Mutating an antibody against a possible sterol transfer protein

The target is a possible sterol transfer protein from Rhodococcus.

Target sequence: MTKQLLSEEWIKEYGELWNTTPETTEGTSDLTVTIVYRVAEDTDNRRAQINLENGEVVYAGAVQEDKEPDFTLTAKLDVWRQFADGKLRAQRAIMMKKLKFDGPLMVALSHLSGLEAALGLFGRVTETEWS

Starting antibody Fv, with each chain numbered sequentially: VH: QVQLQQSDAELVKPGASVKISCKASGYTFTFSPIHWVKQKPEQGLEWIGYILRLSGITKYNEKFKGKATLTADKSSSTAYMQLNSLTSEDSAVYFCKMNIRKYWGQGTTLTVSS VL: DIVMTQSQKFMSTSLGNRVSVTCKASQNIDSYLAWFQQKPGQSPKTLIYSASKRLSGVPDRFTGSGSGTDFTLTINNVQSEDLAEYFCQQLSTLPFTFGGGTKLEIK

In silico complex, binder last:
Amino acid sequence: MTKQLLSEEWIKEYGELWNTTPETTEGTSDLTVTIVYRVAEDTDNRRAQINLENGEVVYAGAVQEDKEPDFTLTAKLDVWRQFADGKLRAQRAIMMKKLKFDGPLMVALSHLSGLEAALGLFGRVTETEWS
Amino acid sequence: QVQLQQSDAELVKPGASVKISCKASGYTFTFSPIHWVKQKPEQGLEWIGYILRLSGITKYNEKFKGKATLTADKSSSTAYMQLNSLTSEDSAVYFCKMNIRKYWGQGTTLTVSS
Amino acid sequence: DIVMTQSQKFMSTSLGNRVSVTCKASQNIDSYLAWFQQKPGQSPKTLIYSASKRLSGVPDRFTGSGSGTDFTLTINNVQSEDLAEYFCQQLSTLPFTFGGGTKLEIK
Repeated sequence: MTKQLLSEEWIKEYGELWNTTPETTEGTSDLTVTIVYRVAEDTDNRRAQINLENGEVVYAGAVQEDKEPDFTLTAKLDVWRQFADGKLRAQRAIMMKKLKFDGPLMVALSHLSGLEAALGLFGRVTETEWS
Repeated sequence: QVQLQQSDAELVKPGASVKISCKASGYTFTFSPIHWVKQKPEQGLEWIGYILRLSGITKYNEKFKGKATLTADKSSSTAYMQLNSLTSEDSAVYFCKMNIRKYWGQGTTLTVSS
Repeated sequence: DIVMTQSQKFMSTSLGNRVSVTCKASQNIDSYLAWFQQKPGQSPKTLIYSASKRLSGVPDRFTGSGSGTDFTLTINNVQSEDLAEYFCQQLSTLPFTFGGGTKLEIK
């Protein structure tokens, strides 16, 4: 059974994987933030949110409309697949305008290895539907 | 106030199977995996594996593949570890832990005796 | 598997002293190291995560240090309730292996 990228089932497994992955949990261990992922130019308006407390996911689900997230990452579907396949790095994707990054840049740069691990987790969620 | 309550101690015969439970109470975080750990006094602590409670995905220490089977009941906040083909080497205290950093169950003593 | 070595199996000290428990990894684990305390007859209790970050509610006399392969748990002003065994665990690479433990006795 496949899960659409950023669907409720997809983002729940993503959050659980985050919490078993030292590169994400320890690489963001001093962050208490909200992150929204979005597919750009998407007829299905695919988006999802995770909330971190000290590097651990405590919420993974639909975007919470009552407050603005700390970070929003927006990319086309094929770009998300490139992150999942390990074929694209965040800094390069931002420079090439393939990844739109909204949020405090200094915080992202100080946790770059953790955020790169977060993008790599897109490839570890099982049975992802990329269409 | 988080508490992981494990099932009671077990005395079983060699060759049998046992299923140890780990139930969370007072805890609302649904995204924390359940890890299992074996402790023998002379052999220390060994990590057995984890289960992602919502997805049912498991990972095992290679040493315990075929020995342990990890499952979870999404509706009851309970994780389980089944141990098969028991021998005296399986006699130990078994712990569950939630959130790799914080919460340990009280332990379940397994005694395998002929 | 990454081998975690605690070279001192037993340590003895007096109330108020400072002790250091060491833990060495067989390969680089960055800062992906936790310290646990286990009192006789009890479950382990997490003290330190990420090598140096104290869990909420843990007294500040417990400090963790190190990165890479060499790690230290330091207990300042040792109290009678610190009588326990102390374990490290690496959280870098599956399987998440533990050190052999260091038993602290208080004279």

All structures and binding effects here are computed estimates, and none has been tested by experiment.

The first step is heavy L52N, and this variant is predicted to bind far less avidly than the starting design. Heavy L52, in CDR-H2, lies against target E16 and L17, whereas the asparagine variant has no reliable modelled pose. A polar amide is probably a poor substitute for leucine against this helical surface.

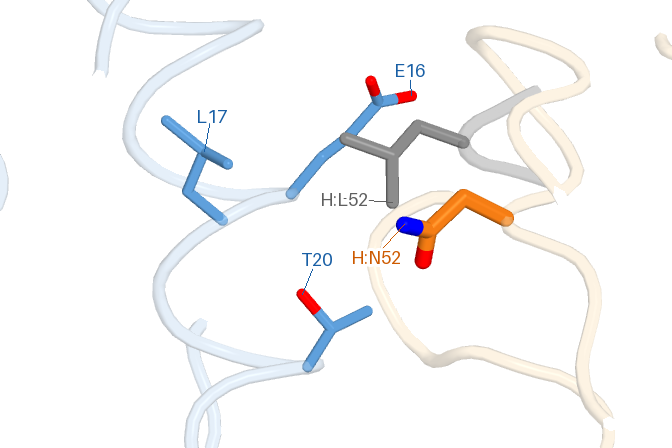
Heavy L52N beside target E16, L17 and T20, with the old side chain gray, the new one orange and target residues blue. Throughout, dashed lines are the polar contacts of just the one model drawn; only those that persist from model to model count as bonds in the text.

What light Y32K does, by prediction, is leave binding about as it was. The CDR-L1 tyrosine rests against target E26. The lysine instead touches target P22 and forms a salt bridge with E23, while heavy R101 loses its salt bridge with E26. The gain and loss may cancel, and the starting design remains the running best.

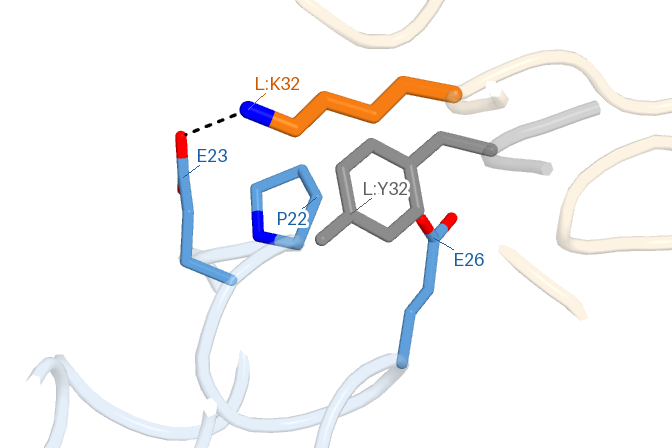
Light Y32K with target P22, E23 and E26.

The heavy T28N/light D30N change is predicted to help binding, and it becomes the running best. Neither position, in CDR-H1 and CDR-L1 respectively, holds a steady target contact before or after, but heavy Y27 gains a hydrogen bond to target E53. A subtle loop adjustment or the removal of negative charge near an acidic surface could contribute, though neither mutation can be credited alone.

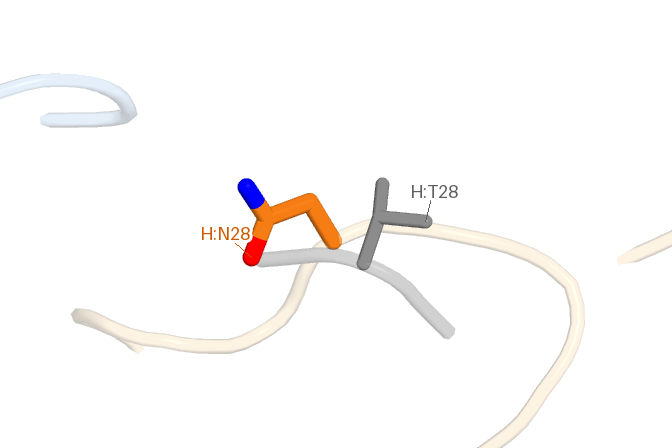
Heavy T28N, with no target residue near enough to show.

With heavy P33D, the complex is expected to hold far less tightly than the running best. The CDR-H1 proline sits against target N19 and T20, and the aspartate variant finds no dependable pose. Losing the rigid ring and putting a charge in its place plausibly disrupts a close fit.

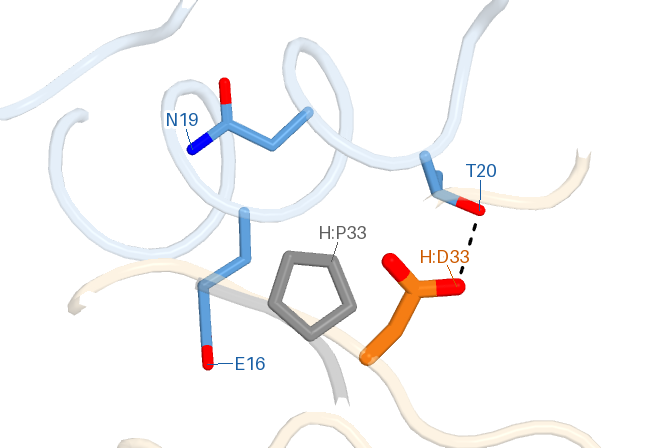
Heavy P33D with target E16, N19 and T20.

The heavy Y50S/I100H variant is predicted to bind much less avidly than the running best. Heavy Y50 in CDR-H2 covers target T20, and heavy I100 in CDR-H3 leans on target E56. The variant cannot be placed with confidence. Serine removes an aromatic surface and histidine makes a hydrophobic position more polar, so either or both could be responsible.

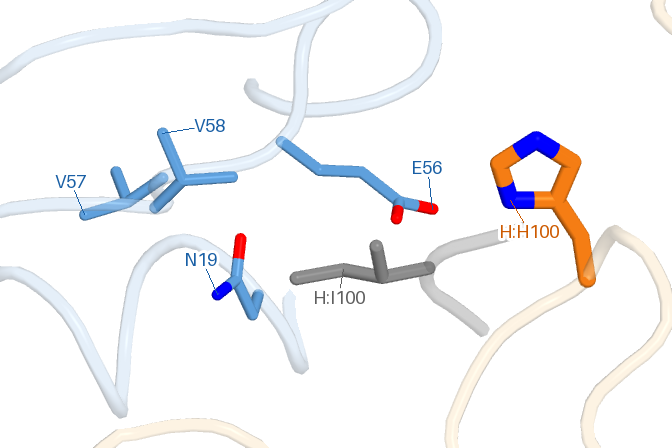
Heavy I100H, overlaid on the earlier design's pose, with target N19, E56, V57 and V58.

Heavy T30Y/Y50F leaves predicted binding essentially unchanged and is not kept. Heavy position 30 only grazes target E16 with either side chain, and phenylalanine covers target T20 as tyrosine does, suggesting that the hydroxyl is dispensable. Elsewhere, heavy N99 gains a hydrogen bond to the backbone of target N19, and heavy L54 loses contact with target K12.

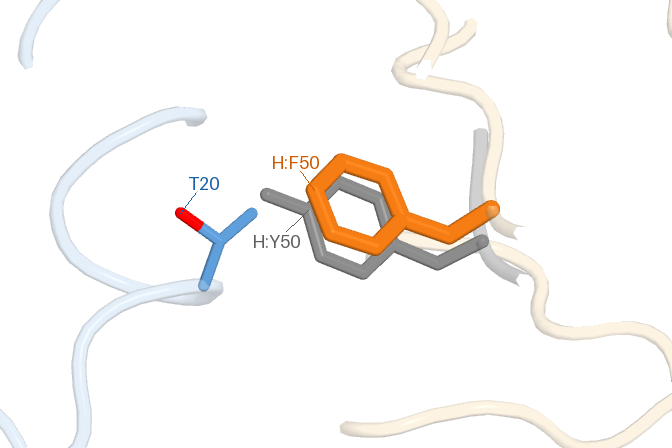
Heavy Y50F with target T20.

The heavy F31E/light S92A change badly hurts predicted binding. Heavy F31, in CDR-H1, nestles between target K12 and G15 on a helix and V57, V58, Y59 and A60 on a strand, with a backbone hydrogen bond to N19. Light S92, in CDR-L3, merely brushes target P22. No convincing pose survives. Putting a charge in the largely hydrophobic site of F31 is the likelier cause, although the pair does not isolate it.

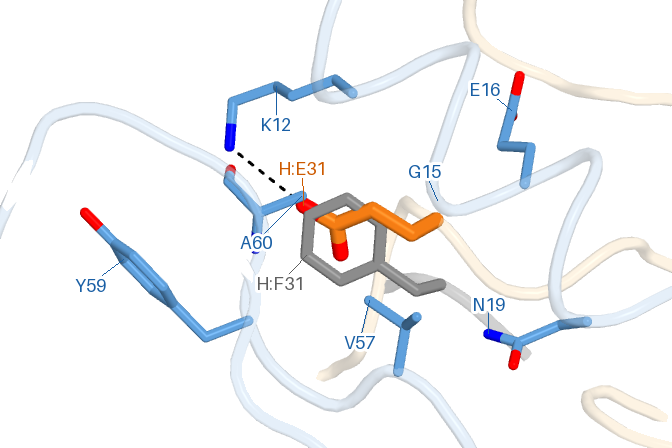
Heavy F31E with target K12, G15, E16, N19, V57, Y59 and A60.

With heavy F31L/light Y49L, the modelled complex holds about as tightly as the running best, which stays in place. Heavy L31 keeps the backbone bond to target N19 and the packing on K12 and V57 to Y59, but lets go of G15 and A60. Light position 49, in the framework, loses its faint contact with target E26 and S29, and the bond from heavy Y27 to target E53 disappears.

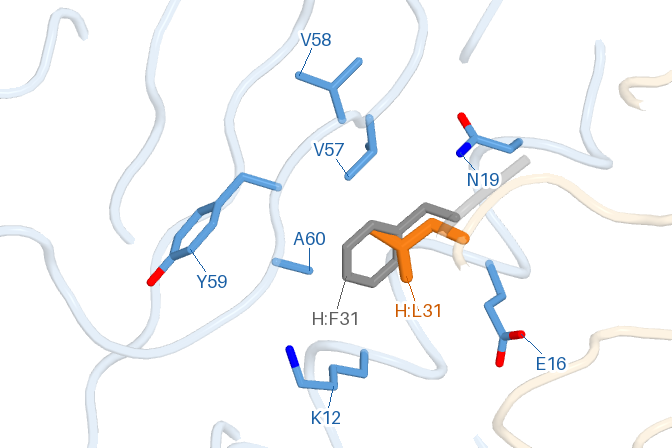
Heavy F31L, in the double variant, with target K12, E16, N19 and V57 to A60.

Heavy F31L alone is predicted to bind less avidly than the running best. Here leucine retains target N19 and V57 to A60 but misses K12 and G15, and the heavy Y27 bond is again lost. In both variants leucine seems to fill the site less completely than phenylalanine. The contacts do not explain why adding light Y49L offsets the cost.

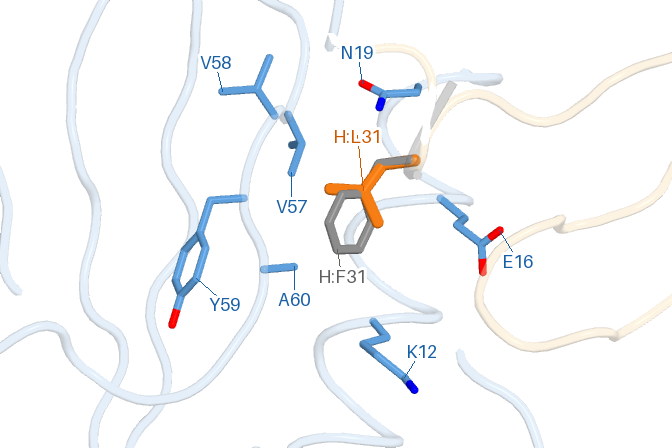
Heavy F31L, on its own, with target K12, E16, N19 and V57 to A60.

What heavy T30D does is boost predicted binding, making it the running best. Like threonine, the aspartate only skims target E16, and heavy L54 loses its contact with target K12. These contacts do not account for the gain, particularly with one acid lying near another.

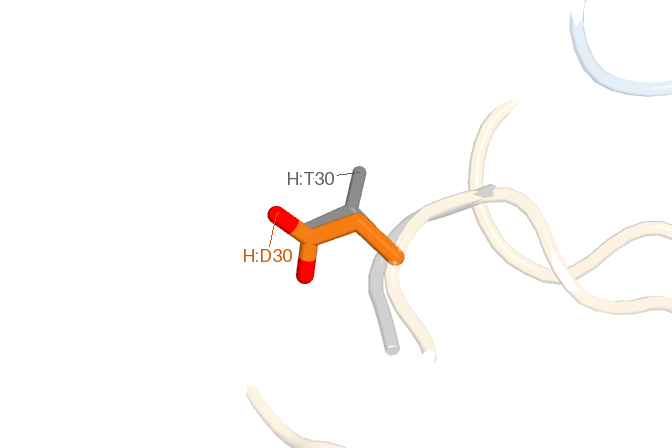
Heavy T30D, with no target residue close enough to appear.

The heavy Y50I/light Y32L change is expected to hurt binding severely. It removes the aromatic rings lying on target T20 and P22, respectively, and the pose becomes uncertain. Light position 32 tolerates lysine, while heavy position 50 has so far tolerated only phenylalanine. That casts suspicion on the heavy mutation without proving it responsible.

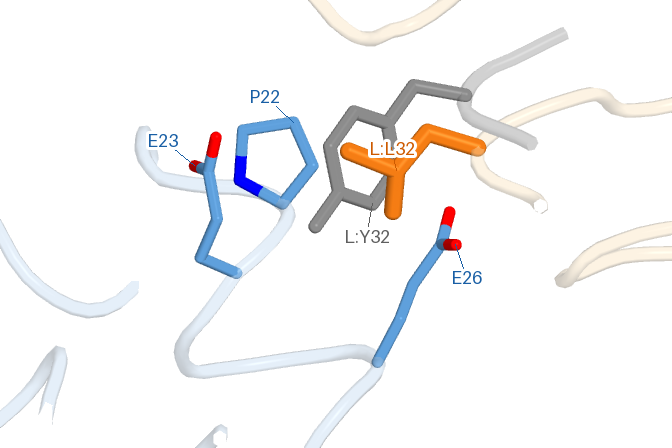
Light Y32L with target P22, E23 and E26.

With heavy P33R/R53F, the complex is predicted to hold far less tightly than the running best. Heavy P33 fits against target N19 and T20, and heavy R53 in CDR-H2 makes a backbone hydrogen bond to target E16. The variant has no trustworthy pose. As with aspartate, a charged replacement may not suit the proline's site, but phenylalanine could also disturb CDR-H2.

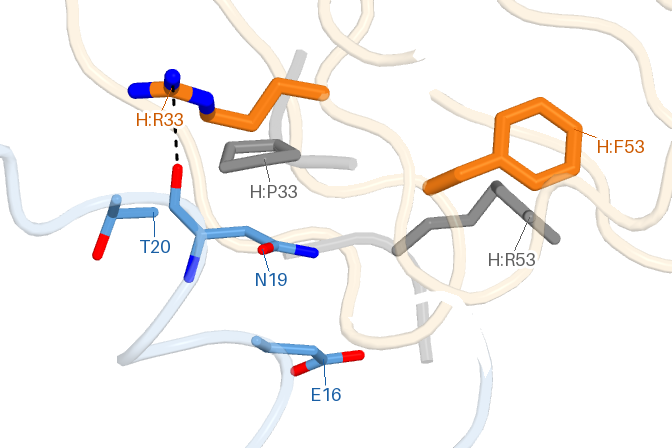
Heavy P33R/R53F with target E16, N19 and T20.

The heavy I57V variant is expected to bind far less avidly than the running best. The CDR-H2 isoleucine presses against target E13, whereas valine only just reaches E13 and T126. Valine is one carbon shorter, so reach may matter here, although the penalty is surprisingly large for so small a change.

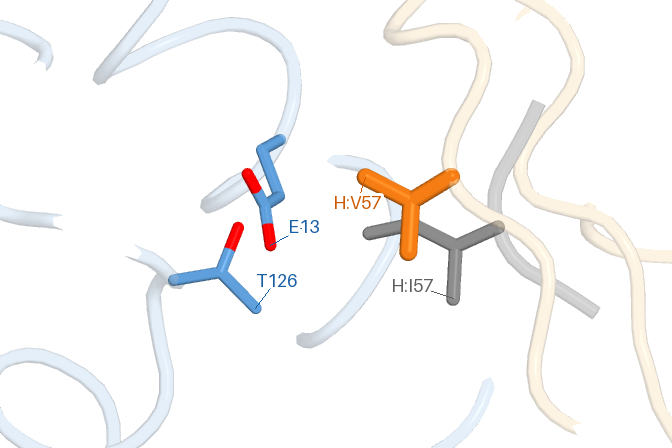
Heavy I57V with target E13 and T126.

Heavy I100L/light F96Q boosts predicted binding and becomes the running best. Heavy I100 has no steady target contact at this stage, but leucine settles against target N19 and E56, perhaps because it branches farther from the backbone. Light position 96, in CDR-L3, makes no lasting target contact either way. The leucine offers the visible explanation, but an indirect contribution from glutamine remains possible.

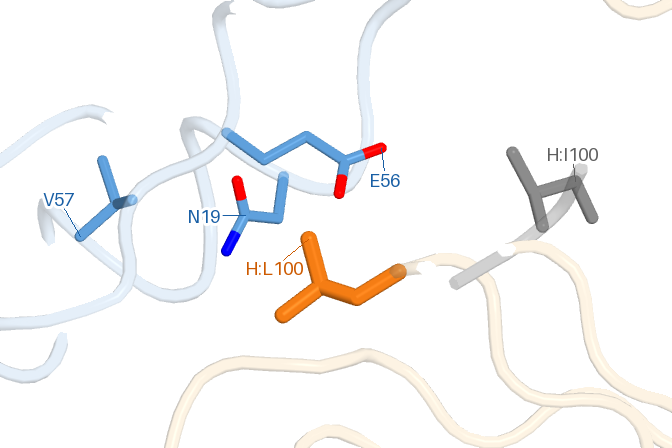
Heavy I100L with target N19, E56 and V57, the old binder overlaid on the new pose.

The heavy I57L/light S50G change is roughly neutral for predicted binding and is not carried forward. Leucine keeps the contact with target E13 and adds T126, consistent with a need for more reach than valine offers. In CDR-L2, glycine gives up the serine's hydrogen bond to target E26, so a gain and a loss may be masking each other.

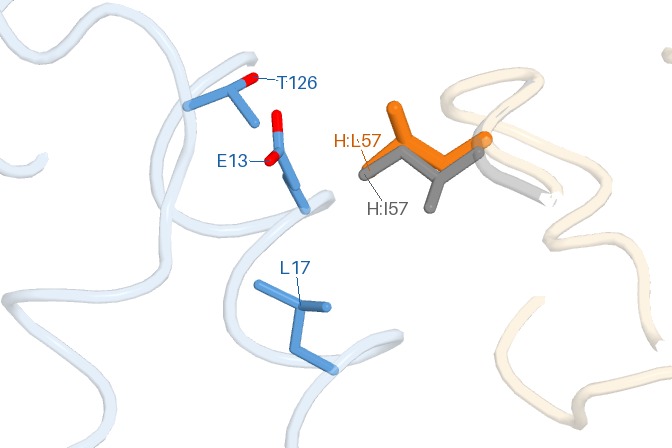
Heavy I57L with target E13, L17 and T126.

With heavy S55Y/light K53S, the complex is expected to hold much less tightly than the running best. Heavy S55, in CDR-H2, hydrogen-bonds to target E16 through both backbone and side chain, and light K53, in CDR-L2, bonds to target S29. The variant yields no credible pose. Tyrosine may crowd the loop around E16, and serine may be too short to reach S29, but the two effects cannot be separated.

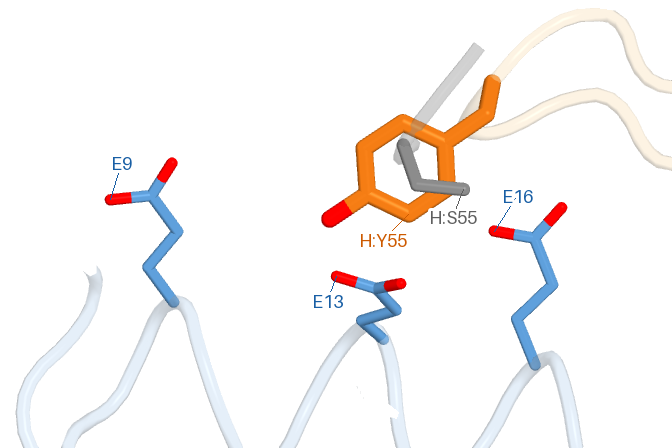
Heavy S55Y with target E9, E13 and E16.

The light Y32H variant is predicted to bind about as well as the running best, so tyrosine stays. Histidine preserves the packing on target P22 and E26 and adds a hydrogen bond to E26, which light S50 now also packs against. An extra bond need not pay, perhaps because the glutamate is already well served by water and the serine.

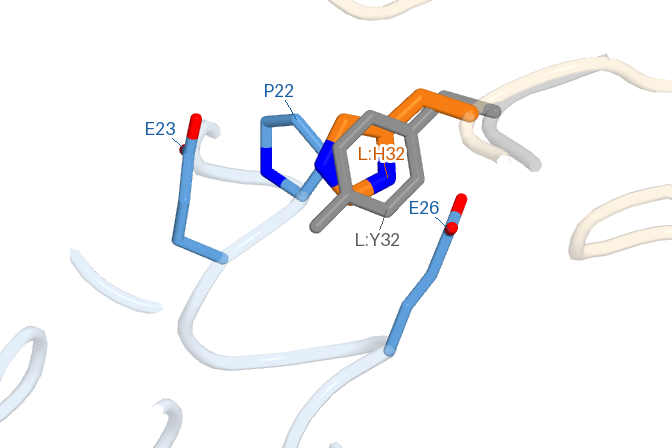
Light Y32H with target P22, E23 and E26.

The best design overall carries heavy T28N/T30D/I100L and light D30N/F96Q. It has a confidently modelled interface and is predicted to bind far better than the starting design.

Final sequence: VH: QVQLQQSDAELVKPGASVKISCKASGYNFDFSPIHWVKQKPEQGLEWIGYILRLSGITKYNEKFKGKATLTADKSSSTAYMQLNSLTSEDSAVYFCKMNLRKYWGQGTTLTVSS VL: DIVMTQSQKFMSTSLGNRVSVTCKASQNINSYLAWFQQKPGQSPKTLIYSASKRLSGVPDRFTGSGSGTDFTLTINNVQSEDLAEYFCQQLSTLPQTFGGGTKLEIK

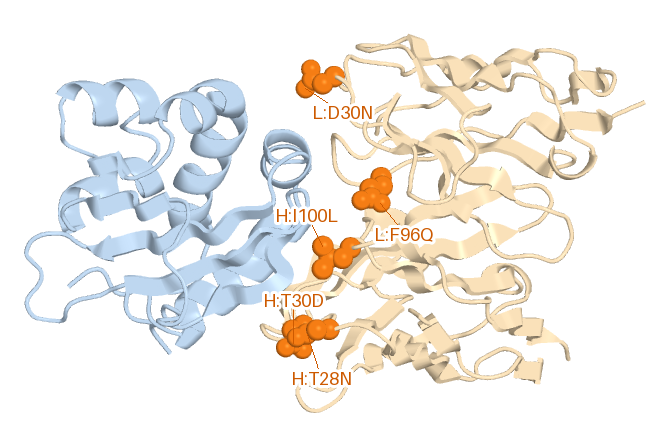
The final complex, with the target pale blue, the antibody pale orange and side chains that differ from the start as orange spheres.

For this target, the predictions favor an interface carried mainly by the heavy chain. They favor phenylalanine at heavy 31 between target K12 and the V57 to A60 strand, with proline at heavy 33, an aromatic ring at heavy 50 and leucine at heavy 52 around target T20. Target E16 takes hydrogen bonds from the backbone of heavy 53 to 55 and from the small side chain of S55. Heavy 57 suits isoleucine, or perhaps leucine, against target E13. Heavy L100, introduced with light Q96, packs on target N19 and E56, while heavy R101 now pairs with target E53.

Light Y32, S50 and K53 meet target P22, E26 and S29, with position 32 also accepting lysine or histidine. Positions with little or no contact deserve attention too, as heavy T30D shows. The predictions argue against charge at heavy 33, a polar replacement at heavy 52 and a shorter side chain at heavy 57. Less certainly, because those mutations come in pairs, they also discourage an acid at heavy 31, loss of the ring at heavy 50 and bulk at heavy 55.